Engineer: A phenylalanine sits in a loop at the binding site of our target, an anti-sigma factor from Streptomyces. The target sequence is: MENAEIIIKLNPDEAMVLSDWLERVQMTDLSRLVDDEAVWAPIRRLAGTLDKSLPGIFAADYGERLSSARRRLRPASGDAANDHATSD

The starting minibinder, 89 residues long, is: SSITFLSEDEVLVQIPFPPGPTIPEVYAKVGAAMQEAVNLLEDKELAEFKQSLRKQIEELKKKLAELEAAGIGLDEPFIITFRNRLSPN

Here is the predicted structure of the unmutated complex.
Amino acid sequence: MENAEIIIKLNPDEAMVLSDWLERVQMTDLSRLVDDEAVWAPIRRLAGTLDKSLPGIFAADYGERLSSARRRLRPASGDAANDHATSD
Amino acid sequence: SSITFLSEDEVLVQIPFPPGPTIPEVYAKVGAAMQEAVNLLEDKELAEFKQSLRKQIEELKKKLAELEAAGIGLDEPFIITFRNRLSPN
């Protein structure tokens, strides 16, 4: 059981949006937020796995693809009950 | 296309083109070469590589747009070169 794996399934839009955020997180000084450096190991693994799985992360239209993925994932107006962070 | 590790901290990606590629062909070949490079890198090297490379791709887009506006074709062979750091010095 020491090598049990946890599998996370993402659709392509979710994978692209998360890949972008993990890149920003790794390139931003978050020293005031991070209280233990162990968090960076899973972040690097997730980001690397996504980057090696996603087509087009270097496409000329990457910014347009990312914007479209974000738009599809945002809750519609009046959908605040399903948005845990914003319904605070 | 070639991928050369100049040191533990630097990788060079060179992408040769014969005369006359279209701009979409340039981008397709660049994208494929970069994906190959990503597949050779360790997870810890990727964030900086991605950010640096996207910046260089935006510079390439600007240069290609300037050539197109000036009516300058891609009629001679050329090499696109990306130089990227893998870790801070």

How does it meet that ring?

Analyst: Two binder helices lie against the ring, the target's Phe58, and reach charged residues on the target's helices, including Glu23, Asp51 and Lys52. All structures and binding effects here are computed, and would take experiments to confirm. Every mutation is in the binder, and each mutant is compared with the working design, the best one so far.

Engineer: How would you tag Met34→Val: better, worse or tie?

Analyst: A predicted tie. Methionine on helix 1 rests against the target's Phe58, and valine does too. The shorter hydrophobic side chain seems sufficient but offers no advantage. Only improvements are carried forward, so methionine stays.

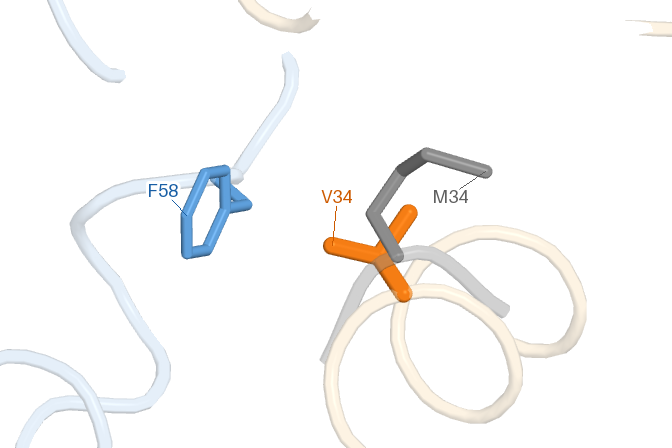
Met34→Val beside target Phe58, with the old side chain gray, the new one orange and target residues blue. Only one of the repeated predictions is pictured each time, with dashes for its possible hydrogen bonds; the text goes by what most predictions agree on, which may be fewer bonds.

Engineer: Is binding better after Lys61→Ala, or not?

Analyst: Not better; it's predicted to be unchanged. Alanine gives up lysine's hydrogen bond from helix 2 to the backbone of target Ala60, and binder Phe49 slips off target Phe58. Neither contact appears essential.

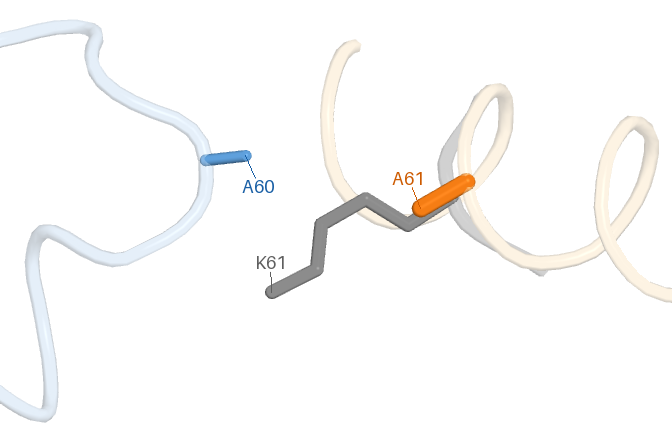
Lys61→Ala near target Ala60.

Engineer: Would Gln51→Asn with Lys61→Ser be a step backward?

Analyst: No, the prediction is more like standing still. On helix 2, asparagine keeps glutamine's contact with target Met27. Serine loses the bond to target Ala60, again suggesting that this bond contributes little.

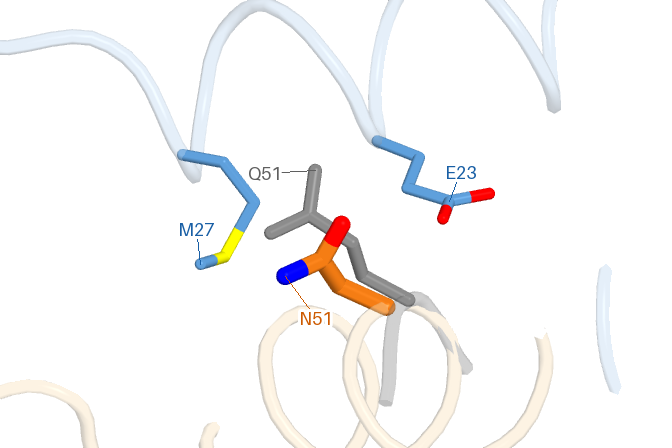
Gln51→Asn with target Glu23 and Met27.

Engineer: Would the Ser1→Gln mutant outcompete the working design?

Analyst: Plausibly not; they're modelled as evenly matched. Neither residue makes lasting contact with the target from this end of the chain. Elsewhere, target Phe58 gains binder Arg54 as a neighbor and loses binder Phe49, to no evident effect.

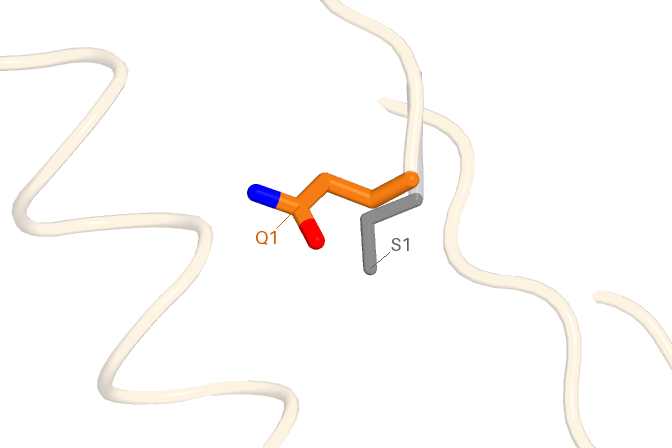
Ser1→Gln, with no target residue close enough to draw.

Engineer: Better, worse or tie for Phe49→Trp with Ile57→Trp?

Analyst: A computed tie. Both original helix 2 residues touch target Phe58. Binder Trp57 keeps that contact and adds a hydrogen bond to the same residue's backbone, but Trp49 loses its hold. Binder Val38 and Lys50 also shed some packing, so gains and losses may cancel.

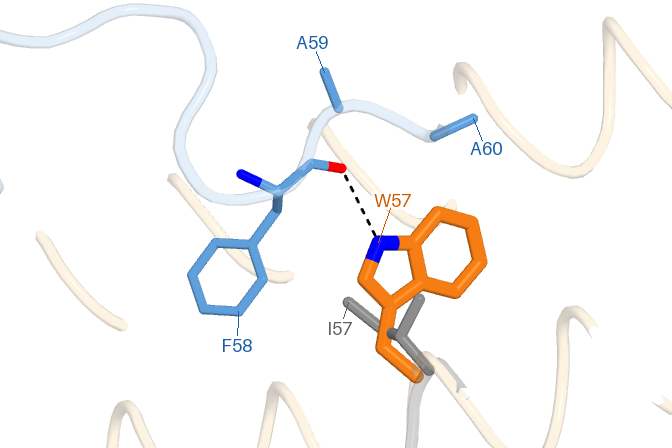
Ile57→Trp beside target Phe58, Ala59 and Ala60.

Engineer: Does binding improve with Gln35→Ile and Asp43→Gln?

Analyst: No, it's predicted to be worse. In the working design, Gln35 on helix 1 hydrogen-bonds to the backbone of target Asp51, and Asp43 on helix 2 forms a salt bridge with target Lys52. Isoleucine's side chain cannot hydrogen-bond, and glutamine has no charge. Either could matter, but the mutant has no reliable placement on the target to show what happens.

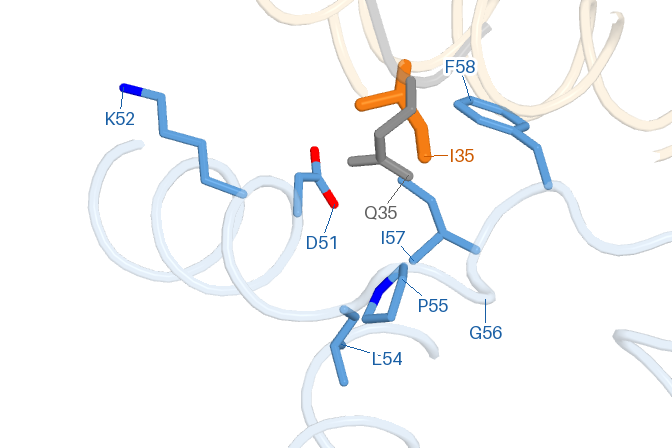
Gln35→Ile near target Asp51, Lys52, Ile57 and Phe58.

Engineer: Would Leu46→Thr with Lys50→Leu set the binder back?

Analyst: Yes, predicted binding worsens. On helix 2, Leu46 lies against target Gly48, while Lys50 hydrogen-bonds to target Ser19 and forms salt bridges with target Glu23 and Asp51. The mutations shrink a hydrophobic side chain and remove a positive charge between two acids. The resulting arrangement is uncertain, and neither mutation can be blamed alone.

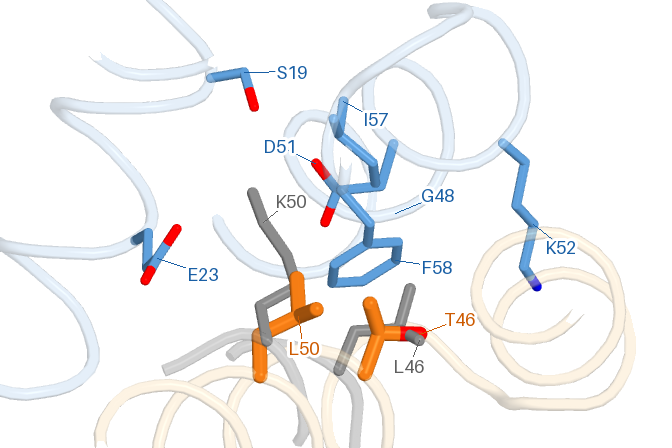
Lys50→Leu and Leu46→Thr laid onto the working design's pose, near target Ser19, Glu23, Gly48 and Asp51.

Engineer: Would Asp43→Lys win out over the working design?

Analyst: Probably not; they look level in the predictions. Aspartate touches target Arg44 and Gly48 and pairs with target Lys52, whereas lysine finds no stable partner. Hydrogen bonds from other binder residues to target Lys52 and Ser19 also go, while new packing appears at target Glu23 and Ile57. That may compensate, and the salt bridge looks dispensable.

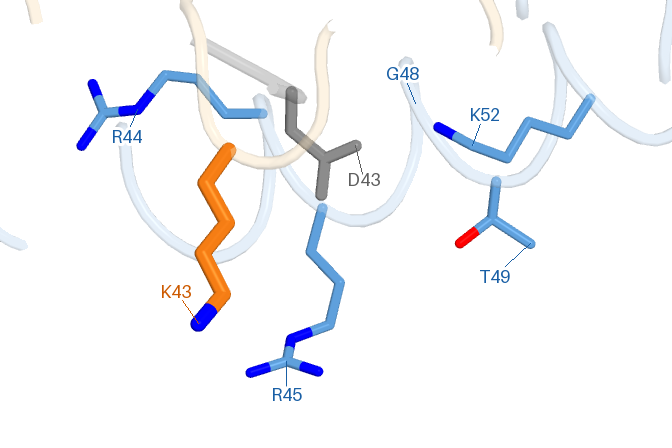
Asp43→Lys near target Arg44, Arg45, Gly48 and Lys52.

Engineer: Which tag goes on Arg54→His?

Analyst: Tie, as modelled. From helix 2, arginine forms a salt bridge with target Glu23 and a hydrogen bond with target Tyr62. Histidine loses both, yet still leans on Tyr62 and bonds to the backbone of target Ile57. Those shared contacts may be enough here.

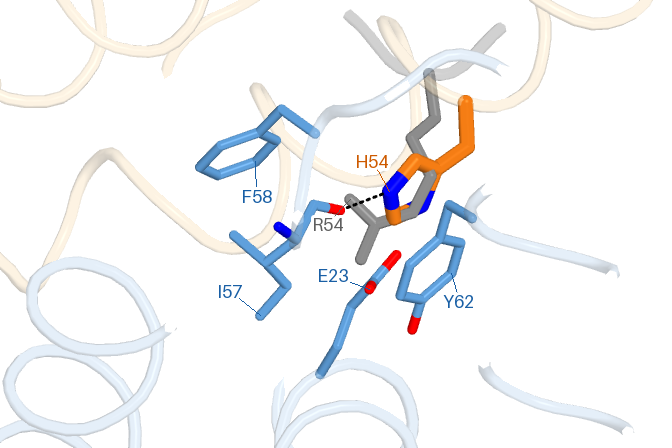
Arg54→His with target Glu23, Ile57, Phe58 and Tyr62.

Engineer: Is binding any better with Asp43→Tyr and Ala47→Asn?

Analyst: No, it's expected to stay about the same. Tyrosine trades the salt bridge for packing along the target's Arg44, Arg45, Gly48 and Lys52, as aromatic rings often do beside long basic side chains. One helical turn along, asparagine keeps alanine's contact with target Gln26 but exchanges target Met27 for Glu23. The contacts seem rearranged more than improved.

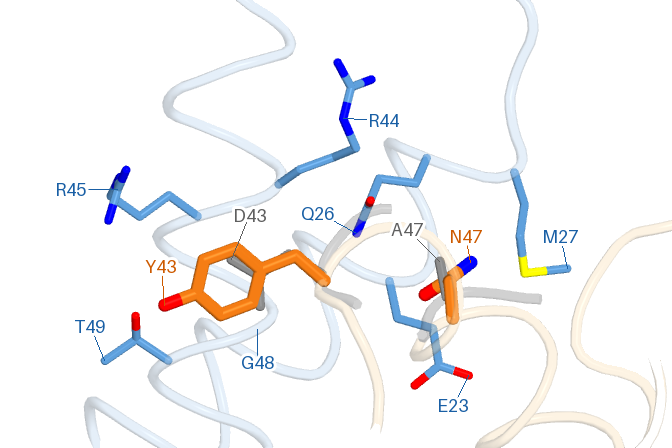
Asp43→Tyr and Ala47→Asn near target Glu23, Gln26, Met27, Arg44, Arg45 and Gly48.

Engineer: Would Leu46→Phe be a step backward?

Analyst: Yes, a large one in predicted binding. Leucine sits against target Gly48, and since glycine has no side chain, the helices can approach closely there. A bulky, rigid ring may not fit. That is an inference, because the mutant's position on the target is unresolved.

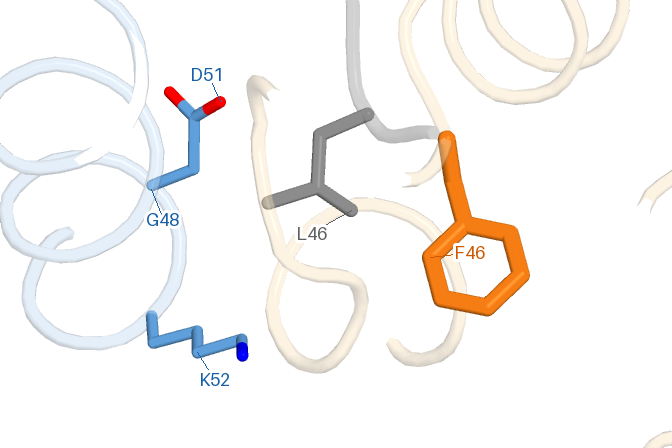
Leu46→Phe laid onto the working design's pose, beside target Gly48, Asp51 and Lys52.

Engineer: Would Val38→Leu with Asn89→Asp outcompete the working design?

Analyst: No, it's predicted to lose by a wide margin. Val38 on helix 1 nestles among target Asp51, Lys52 and Phe58, while Asn89, at the end of the binder, has no lasting contact. Crowding by the longer leucine is the likelier cause, but the mutations come together and the modelled complex is too uncertain to settle it.

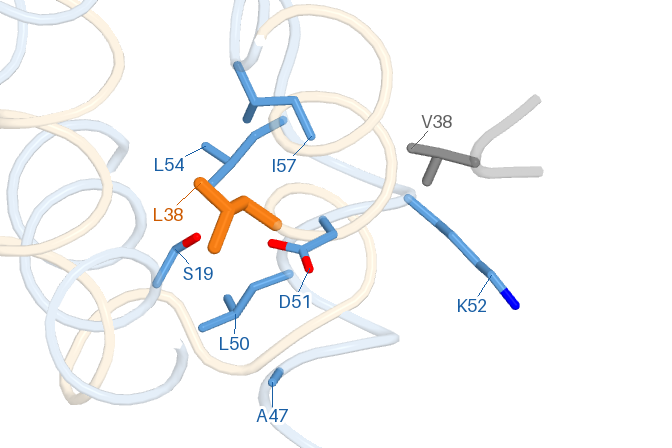
Val38→Leu laid onto the working design's pose, near target Leu50, Asp51, Lys52, Leu54 and Ile57.

Engineer: How would you tag Leu53→Tyr?

Analyst: Better, and by a large predicted margin. Leucine on helix 2 only rests against target Phe58. Tyrosine does that and also hydrogen-bonds to its backbone, so a ring tipped with a hydroxyl seems to suit both parts of the residue. Binder Gln35 now touches Phe58 too, though binder Val38 leaves target Asp51. This mutant becomes the working design.

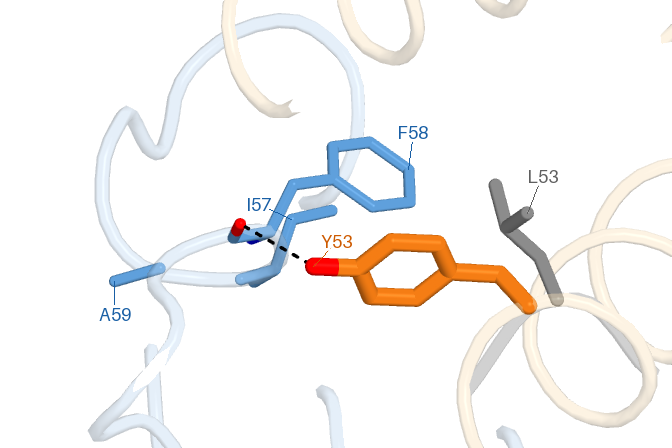
Leu53→Tyr beside target Ile57, Phe58 and Ala59.

Engineer: Is binding better after Gly31→Glu, or not?

Analyst: Better, yes, in the prediction. Glycine on helix 1 only grazes target Phe58, whereas glutamate lies against both Phe58 and Ala59 of that loop. No salt bridge to the target appears, so the benefit may come from filling space, or from glutamate's greater tendency to form a helix. Glu31 joins Tyr53 in the working design.

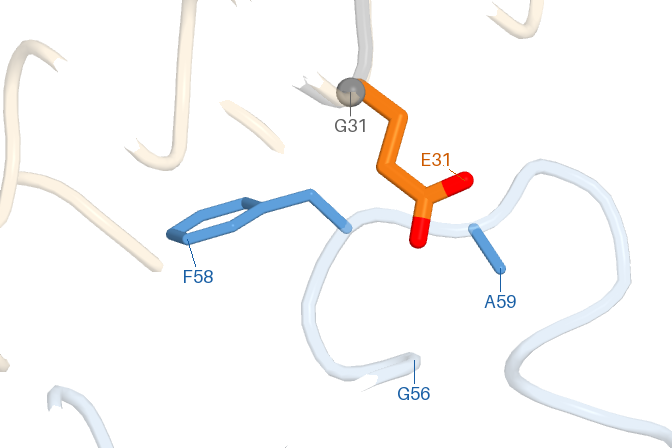
Gly31→Glu near target Gly56, Phe58 and Ala59.

Engineer: Would Lys50→Ile set the binder back?

Analyst: No, computed binding holds about steady. Isoleucine loses the hydrogen bond to target Ser19 and both salt bridges, but still touches target Glu23, Asp51 and Phe58. Perhaps the charge pairs only just repay the cost of shedding water. It also suggests that lost charge alone doesn't explain the earlier Leu46→Thr and Lys50→Leu result.

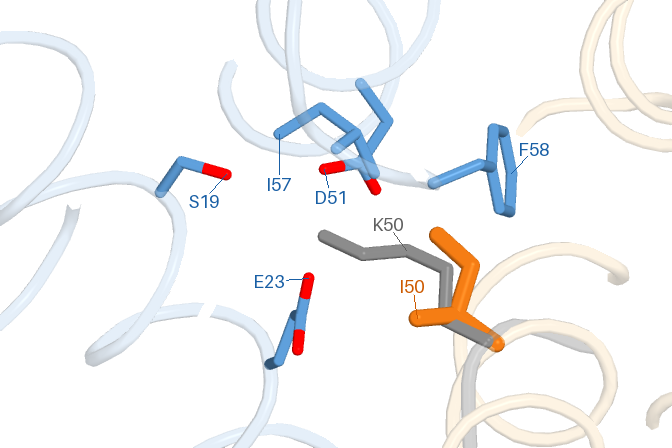
Lys50→Ile among target Ser19, Glu23, Asp51, Ile57 and Phe58.

Engineer: Would Glu48→Trp with Gln51→Tyr win out over the working design?

Analyst: Plausibly not; the predictions have them evenly matched. Both helix 2 positions touch target Met27 before and after. The aromatic rings find no further partners, while binder Ala47 loses Met27 and binder Leu46 loses a contact it has by now with target Asp51. Extra bulk seems to buy nothing here.

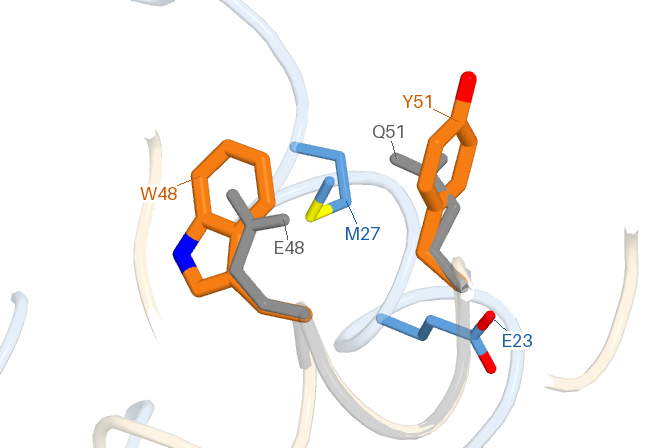
Gln51→Tyr and Glu48→Trp beside target Glu23 and Met27.

Engineer: Better, worse or tie for Leu46→Ile with Glu48→Ala?

Analyst: Better, as modelled. Isoleucine keeps leucine's contact with target Asp51 and leaves target Gly48, and alanine still reaches target Met27. Nearby, binder Lys44, Lys50 and Gln51 gain contacts with target Arg44, Ile57 and Glu23 respectively, while binder Val38 and Asp43 let go of target Lys52. Helix 2 may be seated more comfortably, though neither mutation can take the credit alone. Both enter the working design.

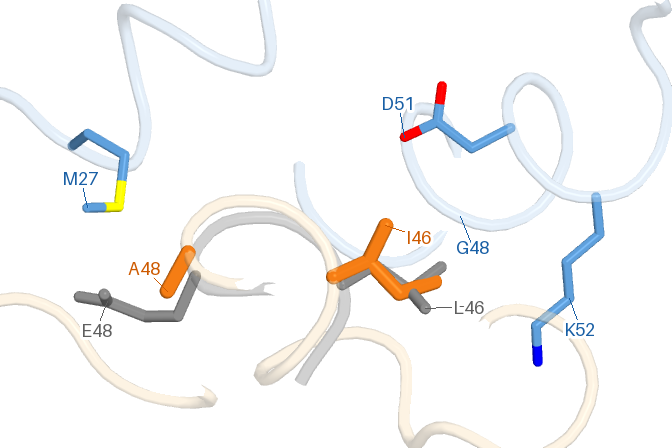
Leu46→Ile and Glu48→Ala with target Met27, Gly48, Asp51 and Lys52.

Engineer: Does binding improve with Phe49→Tyr?

Analyst: No, it's predicted to be about the same. Either ring rests against target Phe58. Unlike the tyrosine at binder position 53, this one gains no hydrogen bond to the target, which may be why its hydroxyl adds nothing. Phenylalanine stays.

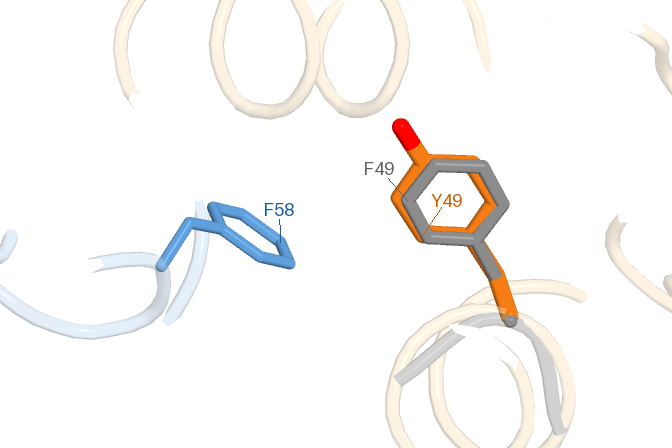
Phe49→Tyr beside target Phe58.

Engineer: Would Gln35→Ala with Asp43→Gln be a step backward?

Analyst: Yes, modelled binding worsens. Alanine loses the hydrogen bond to the backbone of target Asp51 and scarcely reaches target Phe58, and binder Lys50 comes away from target Ile57. Glutamine at position 43 touches target Arg44 just as aspartate does. That points toward the loss of Gln35, but both mutants lacking it also carry Asp43→Gln, so the cause isn't isolated.

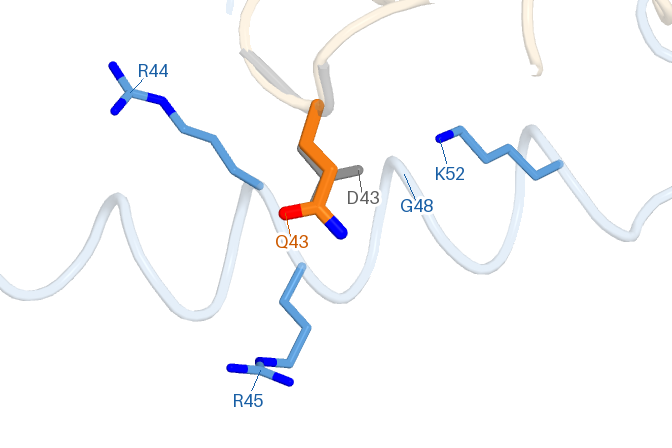
Asp43→Gln near target Arg44, Arg45, Gly48 and Lys52.

Engineer: Which design comes out best overall?

Analyst: The one carrying Gly31→Glu, Leu46→Ile, Glu48→Ala and Leu53→Tyr. It is predicted to bind far better than the start, and its interface is modelled with confidence. Its sequence is: SSITFLSEDEVLVQIPFPPGPTIPEVYAKVEAAMQEAVNLLEDKEIAAFKQSYRKQIEELKKKLAELEAAGIGLDEPFIITFRNRLSPN

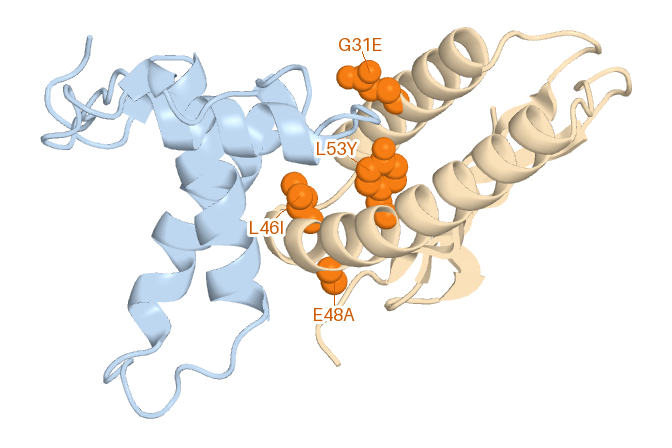
The final complex, with the target pale blue, the binder pale orange and the side chains that differ from the start as orange spheres.

Engineer: So what does this target want from a binder?

Analyst: The predictions favor surrounding target Phe58 from both helices. The clearest gains are tyrosine at binder position 53, which packs against that residue and bonds to its backbone, and glutamate at 31, which reaches the loop where glycine hardly can. Binder Met34, Val38 and Phe49 complete the hydrophobic lining, and Gln35 looks worth keeping for its bond to the backbone of target Asp51. Along helix 2, isoleucine at 46 and alanine at 48 are favored as a pair.

Individual charges seem to matter less, since binder positions 43, 50, 54 and 61 each accept a replacement with little predicted change. Larger rings facing target Met27 bring no gain. The predictions argue most against added bulk where the fit looks tight: phenylalanine at binder position 46 and, less certainly, leucine at 38.